Antibody Fv design against B9LUV3

The target is the protein with UniProt accession B9LUV3, which by its sequence belongs to the lumazine synthase family.

Target sequence: MVSLGLVVARFNDSVTEPMAEAAREAATDRDAVIVDEVSVPGAYDSPLAADRLARRDDVDAVAVVGAIVTGDTDHDHVIASATADKLTQVSLDRDTPVTFGVSGPGMSGAEARERIDKGADAAEAAIDLADELD

The site is mostly helical and joins a stretch near the N-terminus with another near the C-terminus. It is rich in acidic side chains, with arginines and small nonpolar residues among them.

Starting Fv: VH: QVQLVQSGAEVKKPGASVKVSCKGSGYTFTKYWMHWVRQAPGQRLEWIGEIYPGDSDTYYNQKFKGRVTLTVDISASTAYMELSSLRSEDTAVYYCARGRWTYKTGSYMDVWGQGTLVTVSS VL: DVVMTQSPLSLPVTPGEPASISCRSSQSLLYSRGNTYLSWYLQKPGQSPQLLIYGISNRFSGVPDRFSGSGSGTDFTLKISRVEAEDVGVYYCMQGTHYPYTFGQGTKVEIK

Here is the predicted structure of the unmutated complex.
């Protein structure tokens, strides 16, 4: 049984709350347990929360869900890259899987709900990594 | 008690615009989607679009894109649907409906307004 | 757009007997990981629609257990185990997997 930490960014909660629900359902469907959940203002704030969760002895992996929807394409890419880089650093520093389910800019009407599924993907990937690297 | 109360019936000429209001009460307005659905006489229900008052995230049926605008006034707990360039085919009852979306179940509309008849005639 | 086709379009029933309504989609309604986004609504005469079933088979709060939903993929069914006089009206299925959301034609249930 994998014990999962979940970080949820609040920015754009029409997207991030459903992503978090998808992550929780994916964890339940895999018989994993979310032992703690941390809410942060935005995706850029997630590396510190992920680090705190990854330090815990009762956390096998961390999934992060967030959205980067600002309309400034250059700013969006900078935030996404910096966040992904620091989350990867947390994973390596803590020897703990950290996955990042992010909904990025550039949505069509047909793509609206694809953002939500990335929350489930992040949780499943975290669980898969915890199982594989155990 | 959760309620959605819509503005009254409208009669319009072709080419005009109409703005229908939907006031929500008994729930946290910013935490639920608001859908708009219409029903022409003797026809099936037709989905127009949805808006999330919490962050104004908005999706439209492409059939109406360019003619429909969905907005909200959070301080009044009121959603609006504006439809422009009206044609006789737009004669219908227009409903607002509160909705939820979950990853497990998708979207569903659990509370409906009473409907607003919009008649477009010359 | 996904076309939703209901059968029958008119369903006269005797009170106390079962009724069954079919709903078929032109595309699979499977979203992901087994999740399928189909709901059922009842519009009683002179009223707004009301939610009966969501996510294929979940009864909305206050809906009697004589209503049940089933199906997968493109084929879905609403069943009423024992029809009551208050069940008359037009029943609509709706798909929520593909934008735009679309409804079936409706099935008018009436007492014969």
């Amino acid at each position: 049984m994998v014990s999962l930490g979940l970080v949820v960014a609040r920015f754009n909660d029409s997207v991030t709350e459903p992503m978090a629900e998808a992550a929780r359902e994916a964890a339940t469907d895999r018989d994993a347990v979310i032992v703690d959940e941390v809410s942060v203002p935005g995706a850029y704030d997630s590396p510190l929360a992920a680090d705190r969760l990854a330090r815990r002895d009762d956390v096998d992996a961390v999934a992060v869900v967030g959205a980067i929807v600002t309309g400034d394409t250059d700013h969006d890419h900078v935030i996404a890259s910096a966040t992904a880089d620091k989350l990867t650093q947390v994973s390596l520093d803590r020897d703990t899987p950290v996955t990042f389910g992010v909904s990025g800019p550039g949505m069509s009407g047909a793509e609206a709900r694809e953002r939500i599924d990335k929350g489930a993907d992040a949780a499943e990937a975290a669980i898969d990594l915890a199982d594989e690297l155990d | 008690q959760v309620q959605l109360v819509q503005s009254g019936a409208e009669v319009k000429k072709p080419g005009a615009s109409v703005k229908v209001s939907c006031k929500g009460s008994g729930y946290t307005f910013t935490k639920y989607w608001m859908h708009w659905v219409r029903q022409a006489p003797g026809q099936r229900l037709e989905w127009i679009g949805e808006i999330y008052p919490g962050d104004s995230d908005t999706y439209y049926n492409q059939k109406f894109k360019g003619r429909v605008t969905l907005t909200v006034d959070i301080s009044a707990s009121t959603a609006y649907m504006e439809l422009s360039s009206l044609r006789s085919e737009d004669t219908a009852v227009y409903y607002c409906a509160r909705g939820r979306w979950t990853y497990k179940t998708g979207s569903y509309m659990d509370v409906w307004g009473q409907g607003t008849l919009v008649t477009v005639s010359s | 757009d996904v076309v939703m086709t209901q059968s029958p379009l008119s369903l006269p029933v005797t009170p106390g007997e079962p009724a069954s309504i079919s709903c078929r989609s032109s595309q699979s309604l499977l979203y992901s990981r087994g999740n399928t986004y189909l709901s059922w609504y009842l519009q009683k005469p002179g009223q707004s629609p009301q939610l009966l079933i969501y996510g294929i088979s979940n009864r909305f709060s206050g809906v009697p257990d004589r209503f049940s939903g089933s199906g997968s993929g493109t084929d879905f069914t609403l069943k009423i185990s024992r029809v009551e006089a208050e069940d008359v009206g037009v029943y609509y299925c709706m798909q929520g997997t593909h934008y735009p959301y679309t409804f079936g034609q409706g099935t008018k249930v009436e007492i014969k």

Binder residues carry H: for the heavy chain or L: for the light chain, and target residues have no prefix. Numbering runs sequentially along each chain rather than by an antibody scheme. All structures here are computed, and the effect of each substitution is judged from a model's assessment of the interface, not from measurement.

In the starting model, CDR-H1 and CDR-H2 gather around Asn12, Asp13 and Ser14. In CDR-H3, H:Trp101 lies against Pro18, Arg113 and Ile116, while H:Tyr103 rests on Ala22 and hydrogen bonds to Asp117. Light-chain tyrosines and H:Glu50 surround Arg113, and L:Arg33 pairs with Asp117, Asp121 and Glu124.

1. L:Arg59→Thr/L:Tyr99→Trp gives a slight predicted gain and becomes the running best. In CDR-L3, the tyrosine lies against Gly109 and Arg113 and hydrogen bonds to the arginine; the tryptophan gives up that bond and covers Ala110 and Arg113. Heavy-chain links to Arg115 also disappear. L:59, in CDR-L2, has no lasting contact in either form. The broader ring is a plausible source of the gain, but the two substitutions are not separated here.

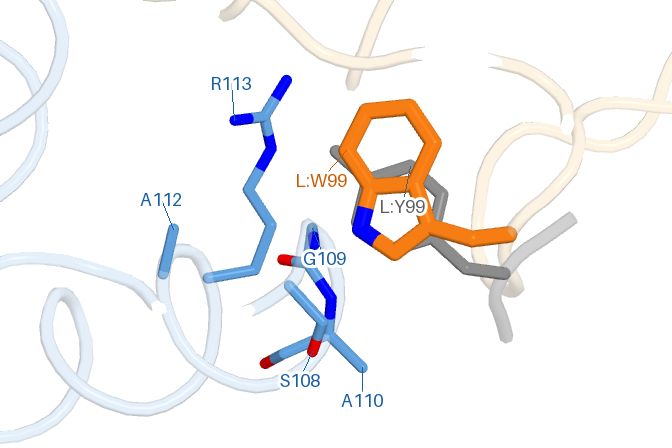
L:Tyr99→Trp near Gly109, Ala110 and Arg113, with the old side chain gray, the new one orange and target residues blue. Only one of the repeated predictions is pictured each time, with dashes for its possible hydrogen bonds; a bond that most other predictions lack is treated as absent in the text.

2. H:Arg100→Tyr/L:Trp99→Tyr ranks worse than the running best. The restored L:Tyr99 touches Gly109 and regains its hydrogen bond to Arg113, but H:Glu50 loses its salt bridge to that arginine and H:Tyr103 its packing against Glu21. Neither residue at H:100 holds a contact with the target, so any effect there is presumably indirect, perhaps through the shape of CDR-H3.

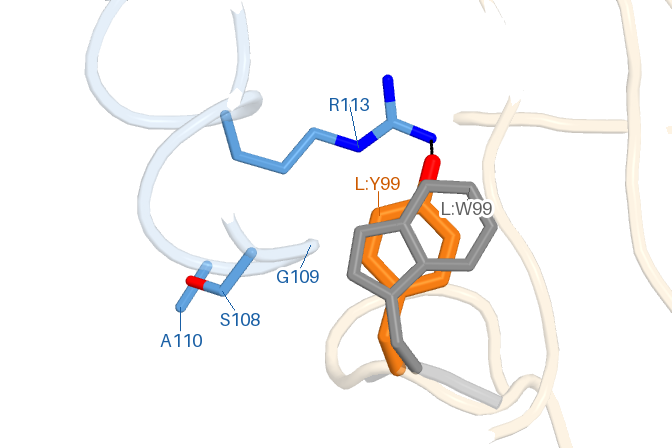
L:Trp99→Tyr beside Gly109, Ala110 and Arg113.

3. With H:Asp57→Glu/L:Thr97→Ile/L:Trp99→Tyr, predicted affinity falls. In CDR-H2, H:Asp57 hydrogen bonds to Ser14, whereas the longer glutamate only grazes the surface. L:Ile97 newly meets Arg113 through packing and a backbone hydrogen bond, while L:Tyr99 shifts to Ser108 and Gly109. H:Glu50 parts from Arg113 and H:Trp101 from Pro18. These losses may outweigh what the isoleucine adds.

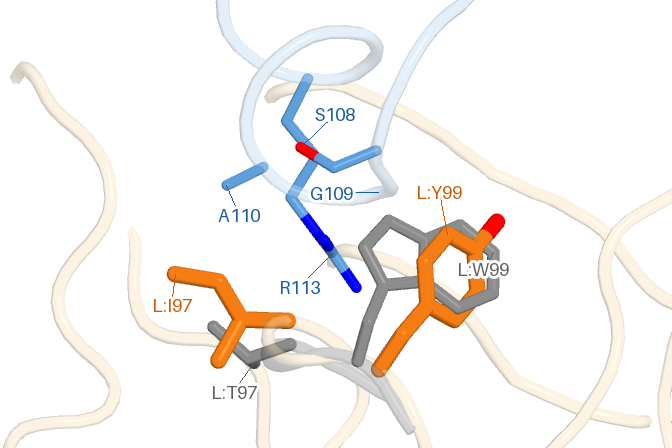
L:Trp99→Tyr and L:Thr97→Ile with Ser108, Gly109 and Arg113.

4. H:Tyr103→Arg brings a large predicted loss. The tyrosine spans both helical stretches, lying against Glu21, Ala22 and Ile116, with a hydrogen bond to Asp117 and a backbone hydrogen bond to Glu21. Arginine forms a salt bridge with Glu25 and touches Asp117, but reproduces neither the wider packing nor those bonds. Even on an acidic surface, a complementary charge seems a poor exchange for a well-seated aromatic ring.

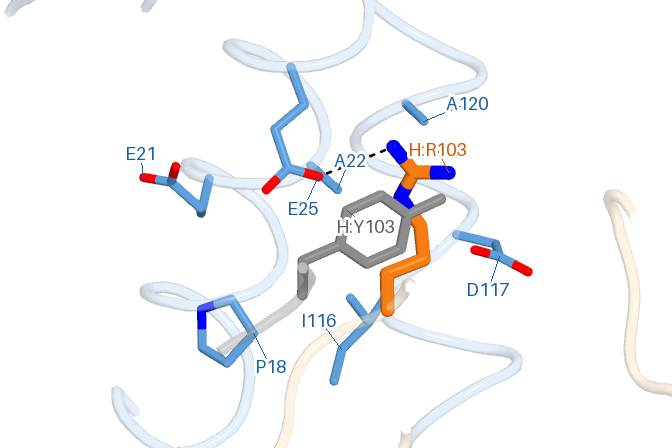
H:Tyr103→Arg among Glu21, Ala22, Glu25, Ile116 and Asp117.

5. H:Lys31→Arg/L:Trp99→Tyr ranks slightly worse. The CDR-H1 lysine forms a salt bridge with Asp13, despite lying near Arg10; the arginine keeps the charge but finds no stable partner. L:Tyr99 returns to its original contacts with Gly109 and Arg113. Either the lost salt bridge or the smaller ring could account for the difference.

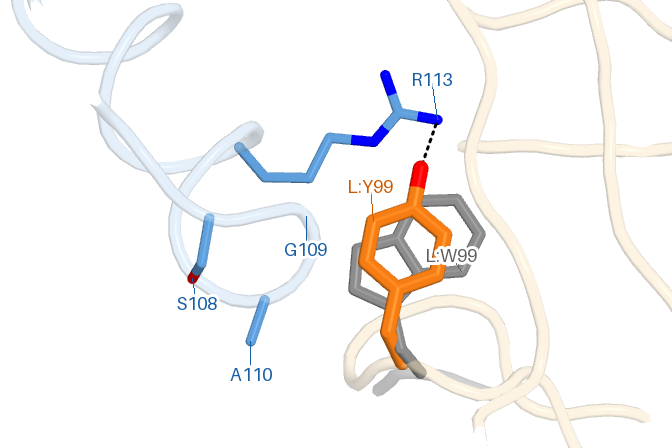
L:Trp99→Tyr next to Ser108, Gly109, Ala110 and Arg113.

6. L:Gly96→Ser/L:Trp99→Tyr leaves predicted affinity about level and is not kept. Unlike the glycine, L:Ser96 in CDR-L3 makes a backbone hydrogen bond to Arg113, and L:Tyr99 spreads over Gly109, Ala110, Ala112 and Arg113. Meanwhile H:Glu50 and H:Trp101 lose their hold on Arg113, so contacts around this arginine appear to be redistributed with no net benefit.

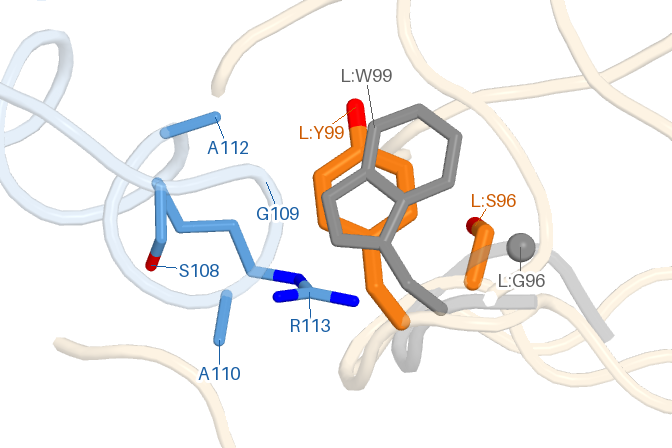
L:Trp99→Tyr and L:Gly96→Ser with Gly109, Ala110, Ala112 and Arg113.

7. H:Asp57→Glu/L:Asn35→Lys/L:Trp99→Tyr is more likely to bind, by the model, and all three substitutions pass into the running best. In CDR-L1, L:Asn35 only brushes Glu25, while the longer, positive lysine forms a salt bridge with it. H:Glu57 trades Ser14 for a hydrogen bond to Asn12 and a salt bridge to Arg115, and L:Tyr99 again bonds to Arg113. The same glutamate and tyrosine appear in candidate 3, which points toward the lysine, although that candidate also differs at L:97.

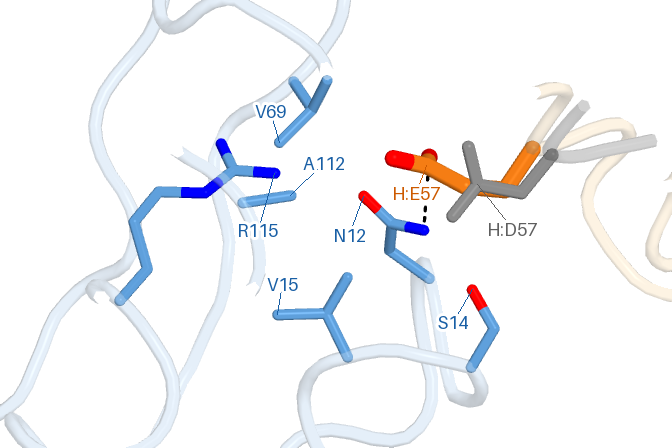
H:Asp57→Glu near Asn12, Ser14 and Arg115.

8. H:Lys104→Arg ranks about the same, and the lysine stays. Both residues reach Glu21 through a backbone hydrogen bond from CDR-H3. Such a bond depends little on the side chain, which may explain why either basic residue serves.

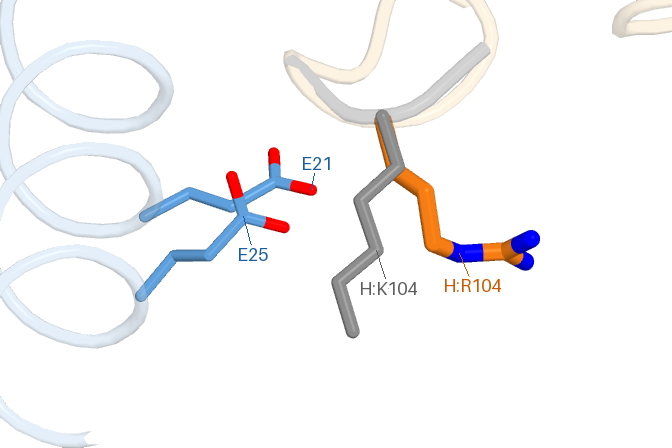
H:Lys104→Arg beside Glu21 and Glu25.

9. L:Ser39→Asn/L:Gly96→Ser makes no appreciable difference to the prediction and is set aside. Neither position, in CDR-L1 and CDR-L3 respectively, engages the target consistently before or after. L:Tyr31 loses its hydrogen bond to the Glu114 backbone at no evident cost.

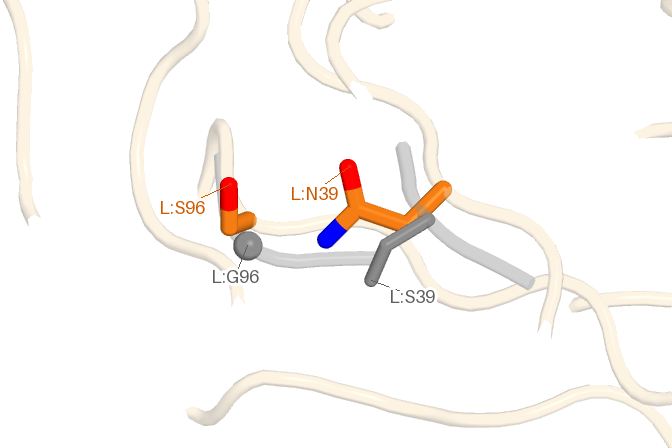
L:Gly96→Ser and L:Ser39→Asn, with no target residue near enough to draw.

10. H:Glu57→Asp/L:Tyr31→Trp/L:Gly96→Ser ranks level with the running best, which stands. The aspartate returns to Ser14, leaving Asn12 and Arg115. In CDR-L1, tryptophan still lies on Arg113 but lacks the tyrosine's contact with Asp117 and its hydrogen bonds to the backbone of Arg113 and Glu114. L:Ser96 adds a backbone hydrogen bond to Arg113. The lost contacts may be dispensable, or offset by the new ones.

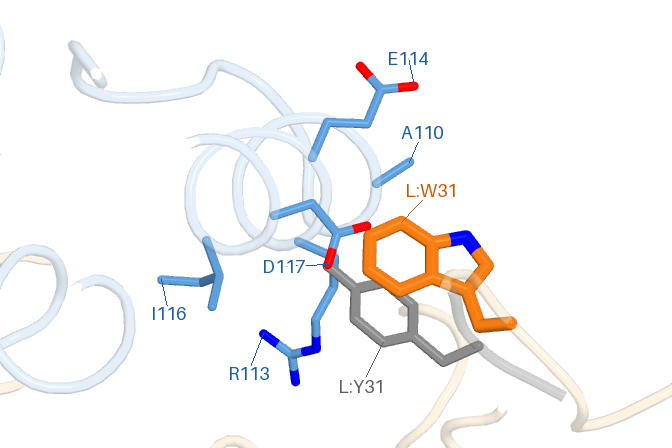
L:Tyr31→Trp with Arg113, Glu114 and Asp117.

11. After L:Lys35→Asn/L:Thr59→Arg, predicted affinity is essentially unchanged, and the reversions are not adopted. The salt bridge to Glu25 disappears, and L:59 still has no stable contact. This cautions against crediting L:Lys35 alone for candidate 7; the contacts do not explain why its removal costs so little.

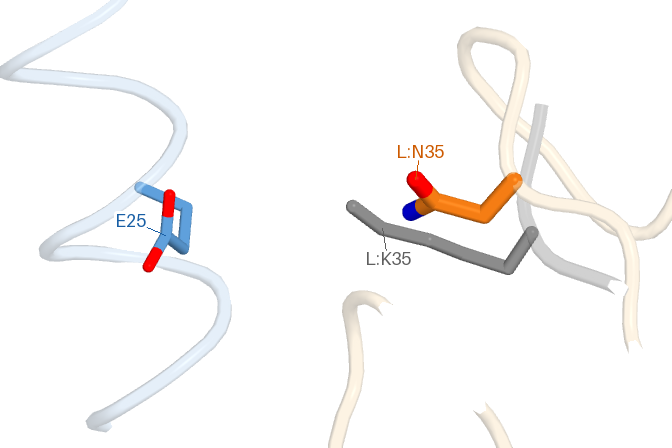
L:Lys35→Asn beside Glu25.

12. With H:Glu57→Asn/L:Tyr31→Trp, predicted affinity rises slightly, and both join the running best. Asparagine hydrogen bonds to Ser14 in place of the glutamate's links to Asn12 and Arg115. L:Trp31 keeps only the packing against Arg113, and L:Arg33 loses its salt bridge to Asp117. Candidate 10 has the same tryptophan without a gain, so a neutral amide may suit H:57 better than another acid near H:Asp55. That comparison is imperfect, because candidate 10 also carries L:Ser96.

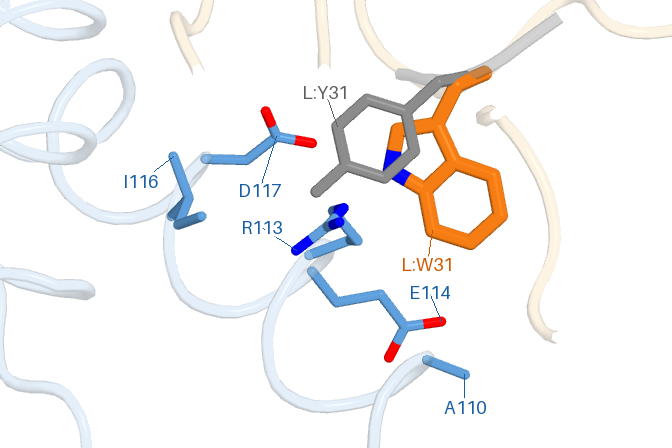
L:Tyr31→Trp near Ala110, Arg113, Glu114 and Asp117.

13. H:Asn57→Glu/L:Trp31→Tyr/L:Ser39→Asn yields a slight predicted loss. H:Glu57 leaves Ser14 for Asn12 and Arg115, L:Tyr31 hydrogen bonds to Asp117 and the Arg113 backbone, and L:Arg33 recovers its bridge to Asp117. L:Asn39 makes no lasting contact. The result mirrors candidate 12 and shows that added polar contacts need not improve the ranking, possibly because polar groups must shed water to form them.

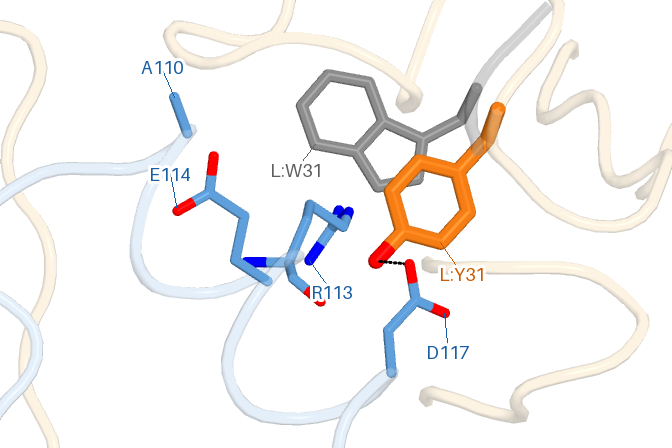
L:Trp31→Tyr alongside Arg113, Glu114 and Asp117.

14. H:Gly54→Ser/H:Ser107→Asp/L:Gly96→Ser is about as likely to bind as the running best, by the model, and is not carried forward. Where the glycines had no stable contacts, H:Ser54 in CDR-H2 hydrogen bonds to Asp13 and L:Ser96 makes its backbone bond to Arg113. However, H:Tyr52 loses its own bond to Asp13, so one donor may simply replace another. H:107, in CDR-H3, has no regular partner in either form.

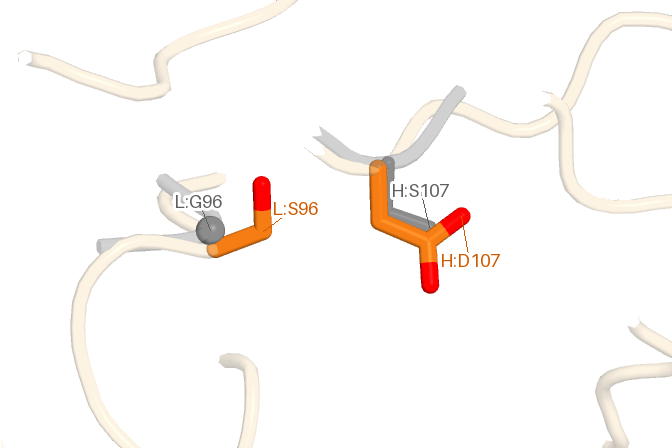
L:Gly96→Ser and H:Ser107→Asp, with no target residue within drawing range.

15. H:Ser107→Asp/L:Ser32→Asn/L:Gly96→Ser ranks slightly worse. The CDR-L1 asparagine preserves the serine's hydrogen bond to Asp117, L:Ser96 again bonds to Arg113, and H:Asp107 remains without a partner. The contacts offer no clear cause, though the bulkier amide or the added negative charge could contribute.

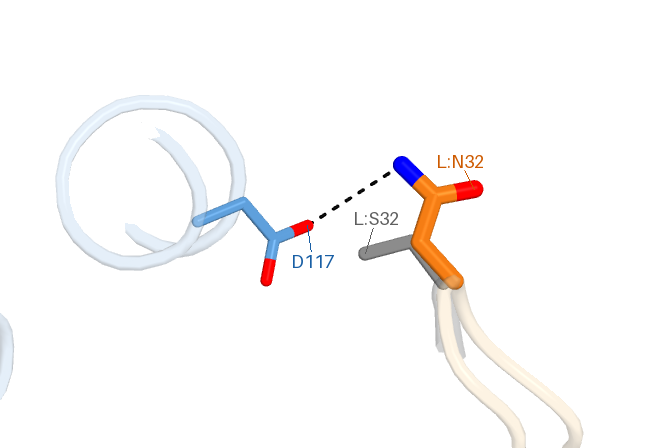
L:Ser32→Asn beside Asp117.

The best design overall is candidate 12, which differs from the start by H:Asp57→Asn/L:Tyr31→Trp/L:Asn35→Lys/L:Arg59→Thr. It ranks far better than the starting Fv, and the model is confident in its interface.

Final Fv: VH: QVQLVQSGAEVKKPGASVKVSCKGSGYTFTKYWMHWVRQAPGQRLEWIGEIYPGDSNTYYNQKFKGRVTLTVDISASTAYMELSSLRSEDTAVYYCARGRWTYKTGSYMDVWGQGTLVTVSS VL: DVVMTQSPLSLPVTPGEPASISCRSSQSLLWSRGKTYLSWYLQKPGQSPQLLIYGISNTFSGVPDRFSGSGSGTDFTLKISRVEAEDVGVYYCMQGTHYPYTFGQGTKVEIK

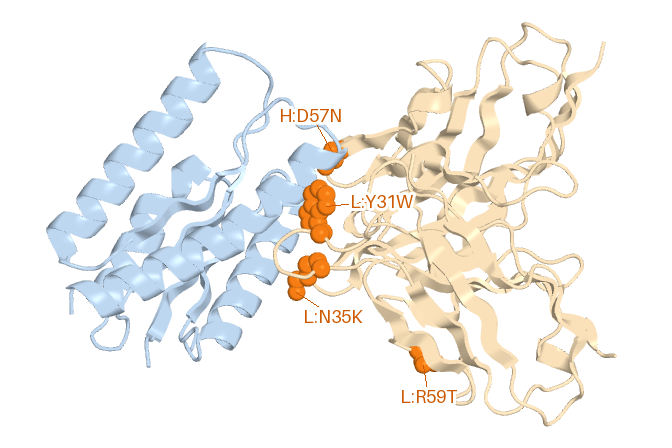
The final complex, with the target pale blue, the binder pale orange and side chains that differ from the start as orange spheres.

The predictions favor an aromatic center with polar and basic residues around it. The clearest case is H:Tyr103, which packs across Glu21, Ala22, Glu25 and Ile116 and bonds to Asp117. H:Trp101, never varied, and L:Trp31 cover Arg113, while both tyrosine and tryptophan appear at L:99 in improved designs. Near Ser14, H:Trp33, H:Tyr52 and H:Asp55 carry the contacts together with H:57, where a neutral asparagine is slightly preferred when paired with L:Trp31.

At the acidic rim, the favored design sets H:Lys31 against Asp13, a small serine at L:32 against Asp117, and L:Arg33 against Asp121 and Glu124. L:Lys35 meets Glu25, though its individual value is uncertain. The predictions argue most strongly against trading the H:103 ring for arginine, and more tentatively against the combinations containing H:Tyr100, L:Ile97, H:Arg31 or L:Asn32. They give little reason to add a hydrogen bond for its own sake, particularly where it displaces an existing one.